# Fitting a minibinder to a DUF3795 domain-containing protein

This site on a DUF3795 domain-containing protein from Bdellovibrionota poses a mixed chemical problem. It offers aromatic rings to cover, backbone groups that need well-aimed hydrogen bonds, and several negatively charged glutamates. The starting binder, 63 residues long, meets them with two helices and a C-terminal tail.

None of these binders was made or tested; all structures and binding effects are computed.

Target sequence: MSLQEIKSKLKELAFERTIPFCYGCYIKCPSGVCKSCGTDDLMRHLEGVGVEYGTDWVIESIVEEELEAVDLEEIFSQMIEELYGEEIQIGFISKSTSLAIKELDPIAWNIARGEYIDSLIEDESIMEVGCDYYWIHDLESL

Starting binder sequence: GLSPEEEARRARATIFRLKERILEAQAAARRARSGRRRRELKREIRVLHGIAEILVALFGPPQ

In silico complex, binder last:
Amino acid sequence: MSLQEIKSKLKELAFERTIPFCYGCYIKCPSGVCKSCGTDDLMRHLEGVGVEYGTDWVIESIVEEELEAVDLEEIFSQMIEELYGEEIQIGFISKSTSLAIKELDPIAWNIARGEYIDSLIEDESIMEVGCDYYWIHDLESL
Amino acid sequence: GLSPEEEARRARATIFRLKERILEAQAAARRARSGRRRRELKREIRVLHGIAEILVALFGPPQ
């Protein structure tokens, strides 16, 4: 599923999971019009969470509640170990490859991690939702 | 206790203050830089919203 298709699906899910809500009268408006004051200028109500305008906050709430965020450090460590092996031998010393690289140059580690994450975003493998990243295939499962 | 009219008046005033606090908390959540702070604000919004809904169910819309 493309990134645009995922975003559209999540927006549809947000509408499906919410009800129109009149903030002025503070009531649910399932018909799309407030029966108390007549307005059609309505927020979205997400049960057990709250009310706001728009769907982006609904998407964030659903994703944060139902999925686990990607552990960026962990997936980068795994990629490093896939590339260079799980352990590195330096003379008589054997050490975790990812730990060894990170300890030797933590600045380069952070830069390379950022580049890897950027490549996953460009590849449409992960997507940012709120403050976190999620696998596209997990978002497809909602 | 309070008369029905005074209870309704106090309820409307409380709903108004809750709505203001909710908007303030939402604005703060949009600015929050940590997940922990955002979760705290979302929990506060949930509580305030629940109270406002109960008051409207009991005393009618504030306007």

Each mutant is built on, and compared with, the template, meaning the best design so far. Substitutions always belong to the binder, and target residues are identified as such.

## 1. Q26E, R38E

Does the Q26E, R38E mutant retain less affinity for the target than the starting template?

Prediction: Yes, it is expected to retain far less. In the template, Q26 on helix 1 hydrogen-bonds to the backbone of target V51 and rests against target E52, while R38 on helix 2 forms a salt bridge with target E60. The mutant cannot be placed reliably on the target. Both substitutions put a carboxylate near a target glutamate, so repulsion is a plausible cause.

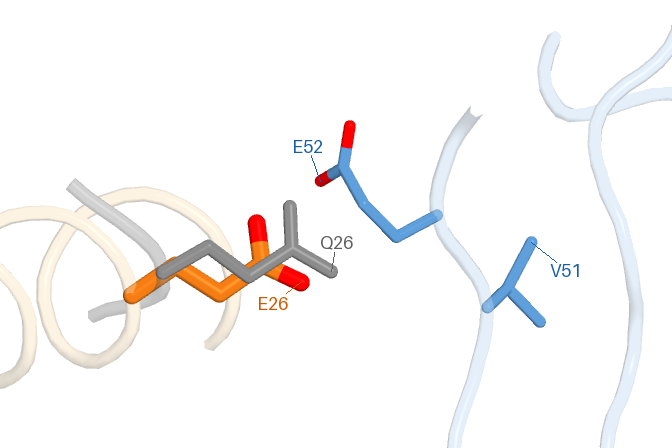
Q26E beside target V51 and E52, with the old side chain gray, the new one orange and target residues blue. Only one of the repeated predictions is pictured each time, with dashes for its possible hydrogen bonds; some don't hold up in repeat predictions, and the text doesn't count them.

## 2. K19E, L23H, Q26I, P62L

Rank K19E, L23H, Q26I, P62L against the template: which binds more strongly?

Prediction: The template appears much stronger, and the mutant has no dependable bound model. Binder K19 normally hydrogen-bonds to the backbone of target Y23 and G24. Binder L23 touches target Y23, and binder P62 touches target C25. Glutamate cannot donate hydrogen bonds as lysine does, and isoleucine lacks the amide of binder Q26, so lost polar contacts may contribute.

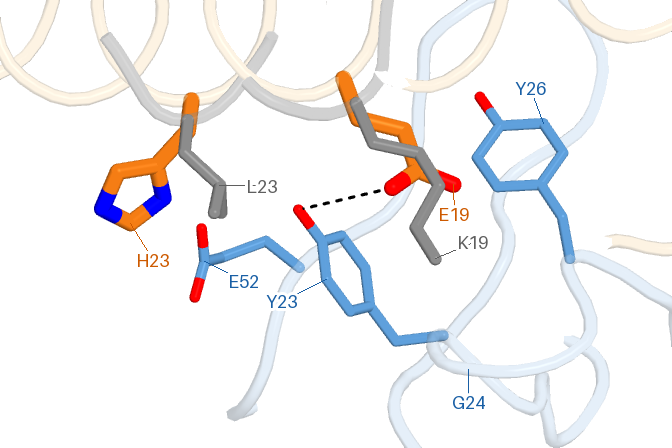
K19E and L23H with target Y23, G24, Y26 and E52.

## 3. R38K, K42Y, R46G, H49Y

Would you expect R38K, K42Y, R46G and H49Y to destabilise the complex?

Prediction: Yes, it is likely destabilised. Binder H49 sits among target F21, Y26, G50 and V51 and hydrogen-bonds to target Y26 and H45. Tyrosine keeps aromatic packing there but makes neither bond. Binder G46 gives up contact with target G48, and binder Y42 lies against target V49, leaving binder K38 to pair with target E64. The missing histidine bonds are one plausible cost among several.

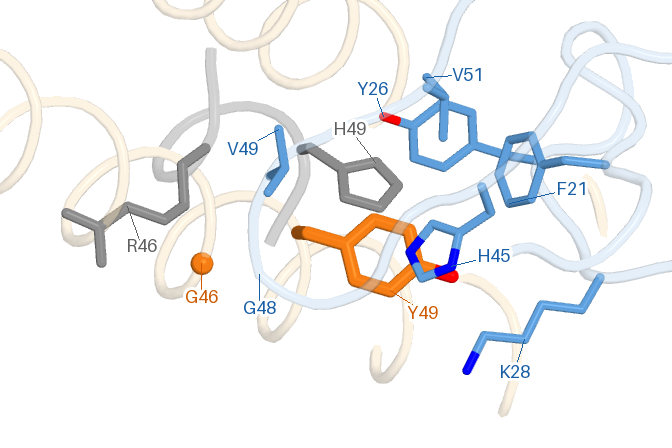
H49Y and R46G with target F21, Y26, K28, H45, G48 and V49.

## 4. L23F, A52L, E53K, P62D

Give a verdict on L23F, A52L, E53K, P62D: tighter, looser or the same binding?

Prediction: Much looser, as modelled. Binder F23 only grazes target Y23, binder D62 loses the proline's contact with target C25, and binder H49 no longer meets target F21. Binder L52 and K53 still touch target Y26. The lysine gains a salt bridge with target E47 but also approaches the positive charge of target K28, which may offset that gain.

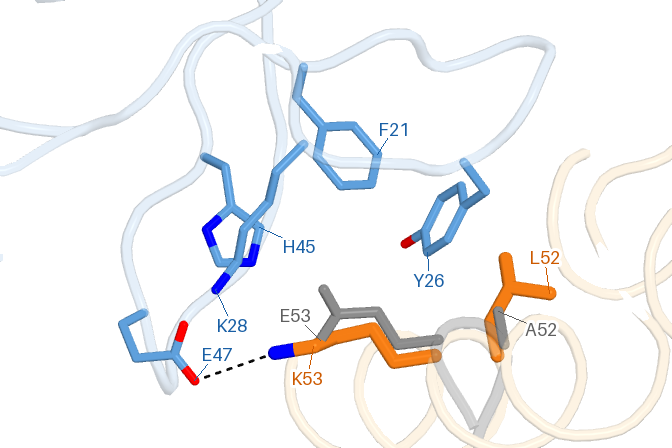
E53K and A52L with target F21, Y26, K28, H45 and E47.

## 5. Q26N, K42R

Suppose Q26N and K42R are present. Does the design become a poorer binder?

Prediction: No, it is predicted to be a better one. Binder N26, one methylene shorter than glutamine, keeps the bond to the backbone of target V51 and adds one to target E52. Binder R42 exchanges the salt bridge with target E64 for packing against target W57, whose ring may suit arginine's flat, charged end. Binder I22 also gains contact with target Y23. Either substitution could be responsible, and both enter the new template.

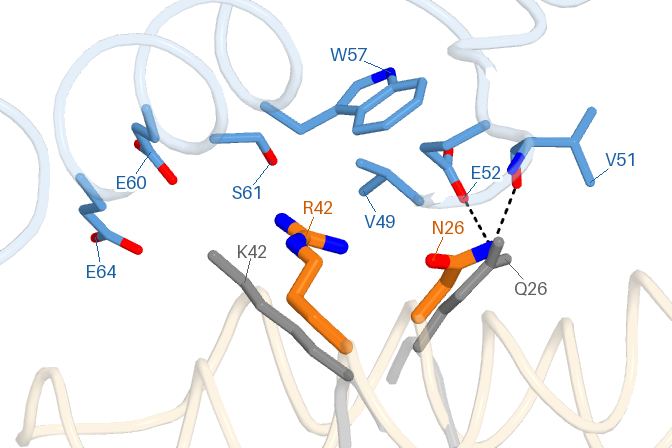
Q26N and K42R with target V51, E52, W57 and E64.

## 6. L23I, R30K, R46K, V56L

What is the expected binding outcome of L23I, R30K, R46K and V56L?

Prediction: Probably greatly diminished binding, with no trustworthy placement for the mutant. In the template, R30 pairs with target E52, R46 lies along target G48 and V49, and L23 and V56 touch target Y23 and Y26 respectively. Every substitution preserves charge or hydrophobic character, which suggests that side-chain shape matters at one or more of these positions.

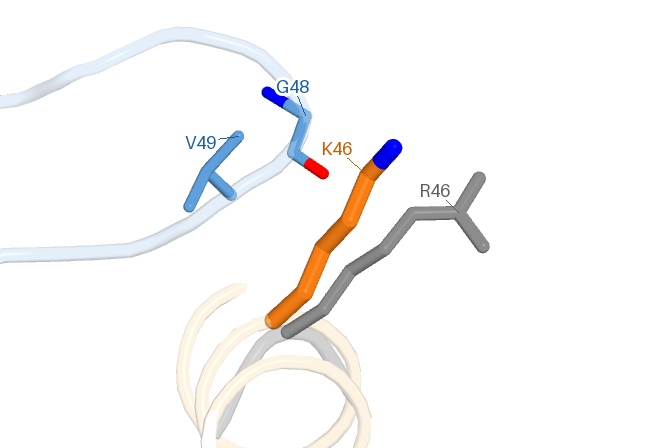
R46K near target G48 and V49, with the mutant laid onto the template's pose.

## 7. K19G, R42K

Does the K19G, R42K mutant hold less affinity than the template?

Prediction: Yes, its computed affinity is far lower. With no side chain, binder G19 hardly reaches target Y23 and Y26, and the lysine's hydrogen bonds disappear. Binder K42 leaves target W57 for a salt bridge with target E64. New contacts, from binder I15 to target Y26 and binder E20 to target Y23, apparently cannot compensate.

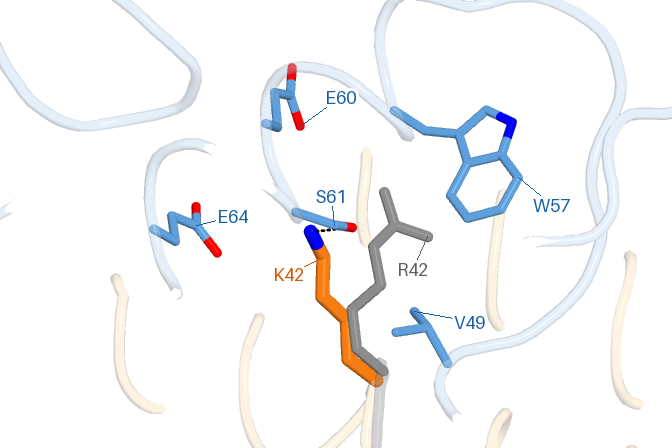
R42K with target V49, W57, E60, S61 and E64.

## 8. L23M, N26Q, R36P, R42K

Which binds more strongly, the template or the L23M, N26Q, R36P, R42K mutant?

Prediction: The template appears stronger. Restoring binder Q26 and K42 removes the hydrogen bond to target E52 and the packing on target W57, although the lysine pairs with both target E60 and E64. Binder M23 still touches target Y23. Binder position 36 makes no lasting contact either way, but proline could disturb helix 2.

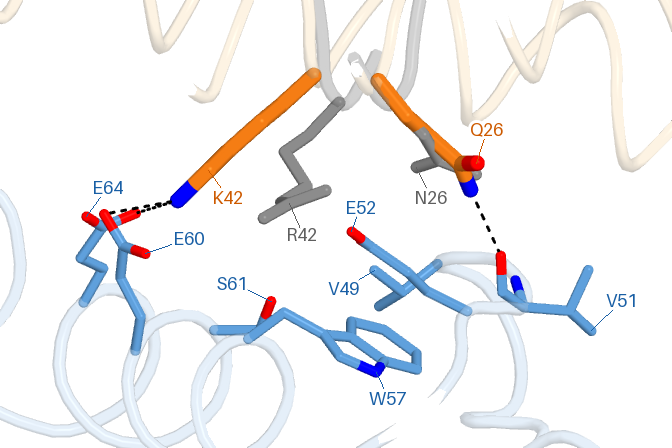
R42K and N26Q with target V51, E52, W57, E60 and E64.

## 9. K19I, L23F, R38K, H49Q

Would you expect K19I, L23F, R38K and H49Q to make the complex less stable?

Prediction: Yes, it is likely far less stable. Binder Q49 leaves the histidine's aromatic neighbours and bonds instead to the backbone of target L46 and G48. Binder I19 packs against target Y23 and Y26 without hydrogen bonding, binder F23 makes no lasting contact, and binder K38 keeps only target E64. The damage seems spread across both helices.

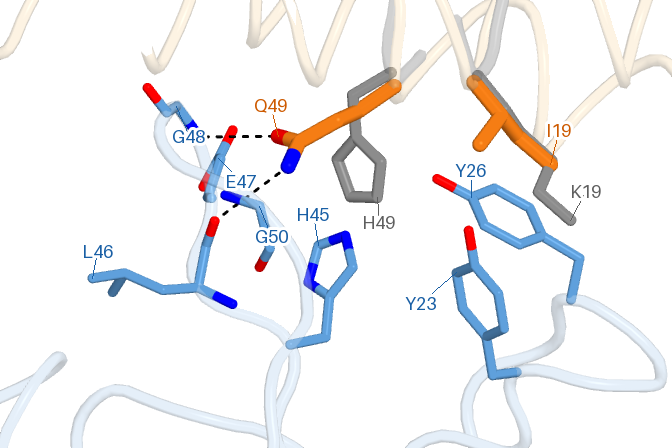
H49Q and K19I with target Y23, Y26, H45, L46, E47 and G48, the old binder laid onto the new pose.

## 10. K19V, S34Q, R42D, V56M

What is your verdict on K19V, S34Q, R42D, V56M: tighter, looser or unchanged?

Prediction: Far looser binding is expected, and no bound arrangement is credible enough to inspect. Valine cannot reproduce the side-chain hydrogen bonding of binder K19. R42D replaces the partner of target W57 with a short acid in an already acidic neighbourhood. Either could hurt, and the effects of S34Q and V56M cannot be separated from theirs.

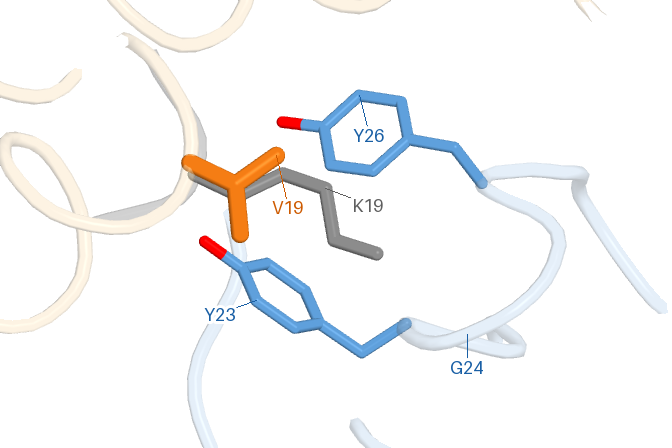
K19V near target Y23, G24 and Y26, with the mutant laid onto the template's pose.

## 11. R33K, R38H, E53L, Q63N

Suppose the binder carries R33K, R38H, E53L and Q63N. Is it a poorer partner for the target?

Prediction: No, it is modelled as a better one. Binder L53 touches target F21 as well as Y26, and leucine plausibly suits these rings better than glutamate. Binder N63 keeps the bond to the backbone of target G24, while binder K33 has no lasting contact. Binder H38 gives up the salt bridges to target E60 and E64, so those seem dispensable here. Target E52 gains a salt bridge with binder R42 and loses its hydrogen bond with binder N26. No substitution can take sole credit, and all four pass into the new template.

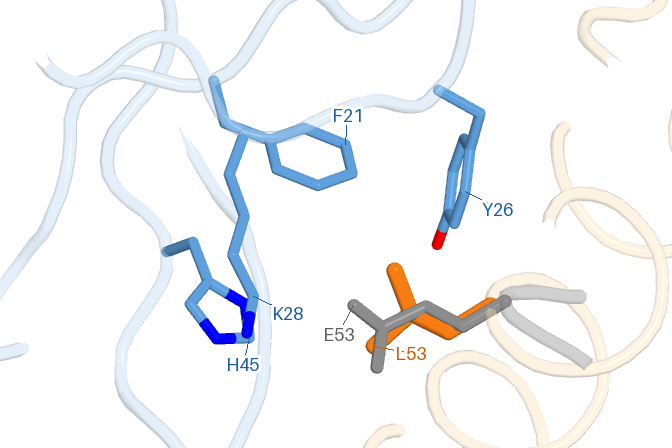
E53L with target F21, Y26, K28 and H45.

## 12. A13E, S34D

What binding outcome do you expect from A13E and S34D?

Prediction: Probably unchanged binding. Binder position 13 has no persistent target contact, and position 34 only brushes target C131, before and after. Negative charge seems tolerable this far from the main interface. Neither substitution is kept.

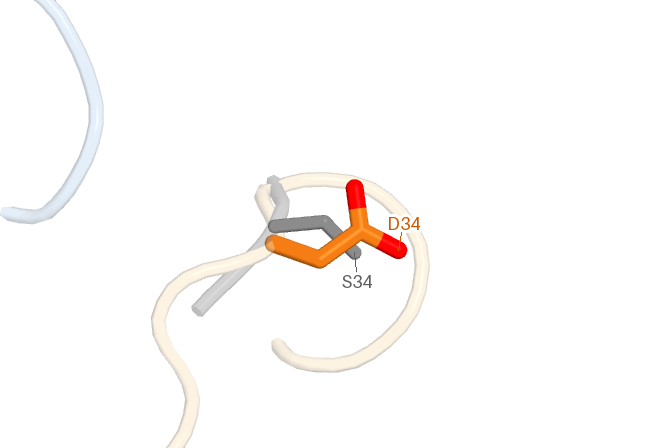
S34D, with no target residue near enough to draw.

## 13. R39Y, H49N

Does the R39Y, H49N mutant retain less affinity than the template?

Prediction: Yes, it is predicted to retain much less. Binder N49 keeps a hydrogen bond to target Y26 but loses target F21, H45 and V51, suggesting that a small amide replaces only part of what the histidine ring supplies. Binder Y39 also loses the arginine's contact with target E64, and binder N63 releases target G24.

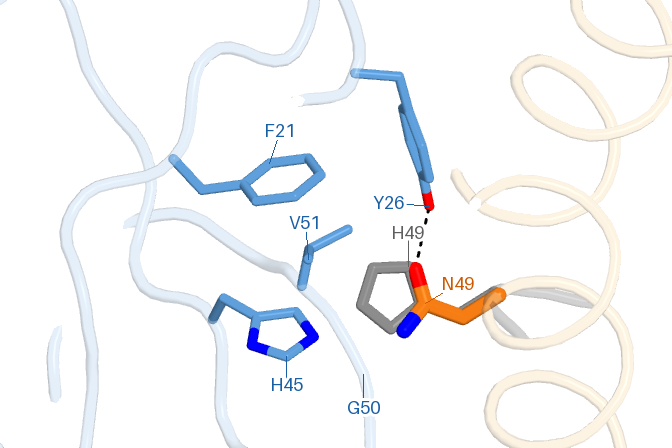
H49N with target F21, Y26, H45, G50 and V51.

## 14. K19M, L23A, R42M, H49W

Rank K19M, L23A, R42M, H49W against the template: which is the stronger binder?

Prediction: The template, by a wide computed margin. The mutant's position on the target is too uncertain to read contacts from. Methionine lacks the charged ends that binder K19 and R42 offer to the target backbone and target E52. Alanine offers target Y23 less surface, and tryptophan may be too bulky for the space around binder H49.

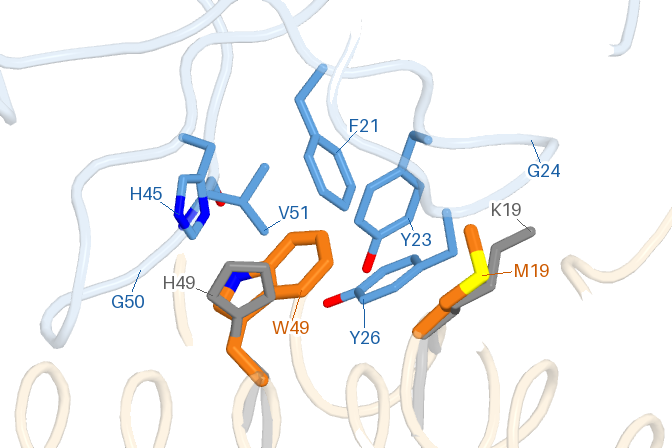
H49W and K19M near target F21, Y23, G24, Y26 and H45, with the mutant laid onto the template's pose.

## 15. K19L, R39K

Would you expect K19L and R39K to destabilise the complex?

Prediction: Yes, destabilisation is likely. Binder L19 still packs against target Y23 and Y26, and its own backbone still bonds to target Y23. However, the bonds to the backbone of target Y23 and G24 are gone, hinting that lysine's amino group matters. Binder K39 also loses contact with target E64 and may share the blame.

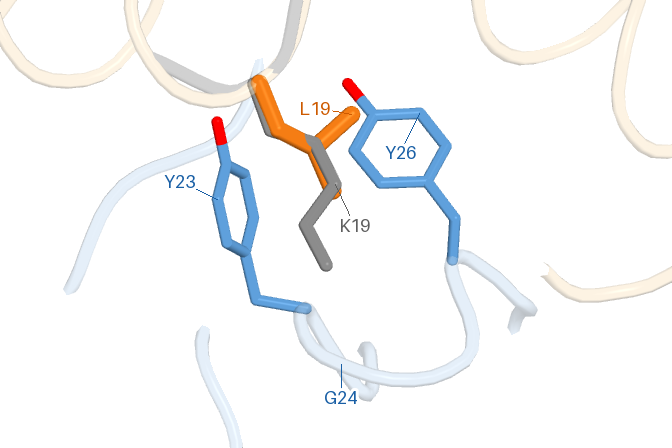
K19L with target Y23, G24 and Y26.

## 16. I22Y, A32R, R39H, H49F

Give a verdict on I22Y, A32R, R39H, H49F: tighter, looser or the same?

Prediction: Much looser in the computation, which yields no convincing complex. Phenylalanine is aromatic but cannot make the hydrogen bonds of binder H49 to target Y26 and H45. I22Y might also crowd target Y23, and R39H might fall short of target E64. Binder A32 has no lasting contact to lose.

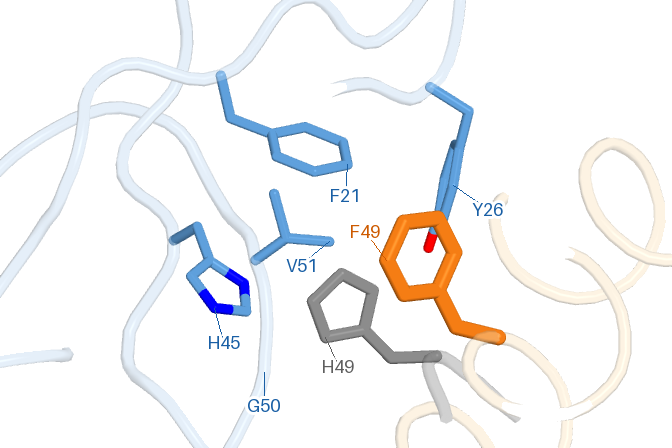
H49F near target F21, Y26, H45, G50 and V51, with the mutant laid onto the template's pose.

## 17. I45V, A57E

Suppose I45V and A57E are introduced. Does the binder become poorer?

Prediction: No, it is expected to be about as good as before. Either side chain at binder position 45 only skims target V49, G50 and V51, and binder position 57 stays out of steady contact. Binder R42 loses its packing on target W57 at no evident cost, so that contact may be optional. The template is retained.

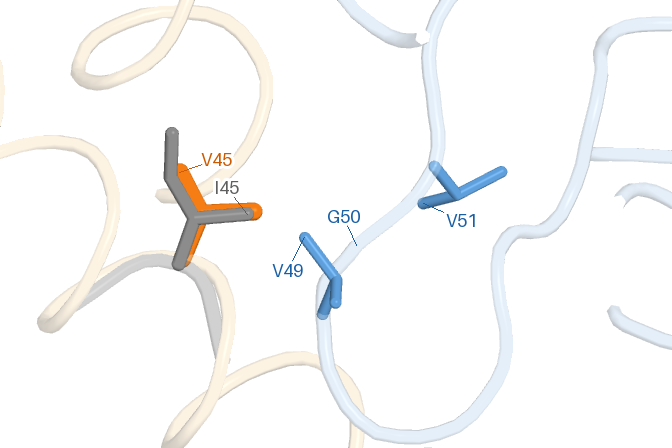
I45V with target V49, G50 and V51.

## 18. A32T, F59Y

What is the expected effect of A32T and F59Y on binding?

Prediction: Probably little or none. Neither binder position engages the target steadily, before or after. Binder N63 loses its bond to the backbone of target G24, which suggests that this bond contributes little. The template stays as it is.

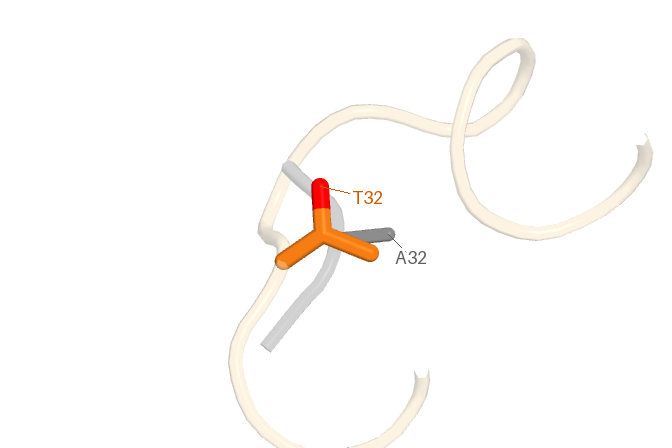
A32T, with no target residue close enough to show.

## The resulting design

The best design overall is mutant 11, which carries Q26N, R33K, R38H, K42R, E53L and Q63N. It is predicted to bind far better than the starting binder, and its interface is modelled with confidence.

Final binder sequence: GLSPEEEARRARATIFRLKERILEANAAARRAKSGRRHRELRREIRVLHGIALILVALFGPPN

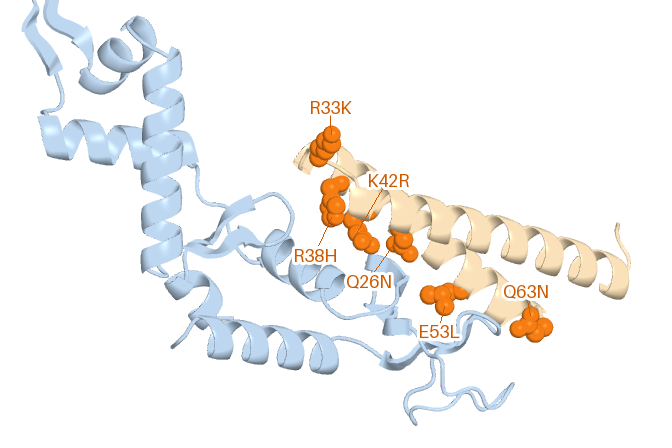
The whole final complex, with the target pale blue, the binder pale orange and side chains that differ from the start as orange spheres.

## What this target wants from a binder

Every mutant combines substitutions, so preferences at single positions are inferences. The predictions most consistently favor two binder residues that unite packing with hydrogen bonding. K19 lies against target Y23 and Y26 while bonding to the target's loop backbone, and H49 fits beside target F21 while bonding to target Y26 and H45. Every mutant that replaces either is predicted to bind more weakly.

Around them, the predictions favor aliphatic binder side chains on the target's rings: I22 and L23 against target Y23, and binder A52, L53 and V56 against target Y26, with that leucine also reaching target F21. Binder P61 and P62 cover target C25. On the acidic side, they favor a short amide at binder position 26 for the backbone of target V51, and binder R30 and R42 for target E52. Binder R46 and R39 add packing on target G48 and V49 and on target E64, respectively.

The predictions argue against introducing acids at contacting binder positions such as 19, 26, 38, 42 and 62, against trading the polar groups of binder K19 or H49 for hydrophobic bulk, and against assuming that lysine can stand in for an interface arginine. Peripheral binder positions such as 13, 32, 34, 57 and 59 accept the changes in the neutral mutants with little predicted effect.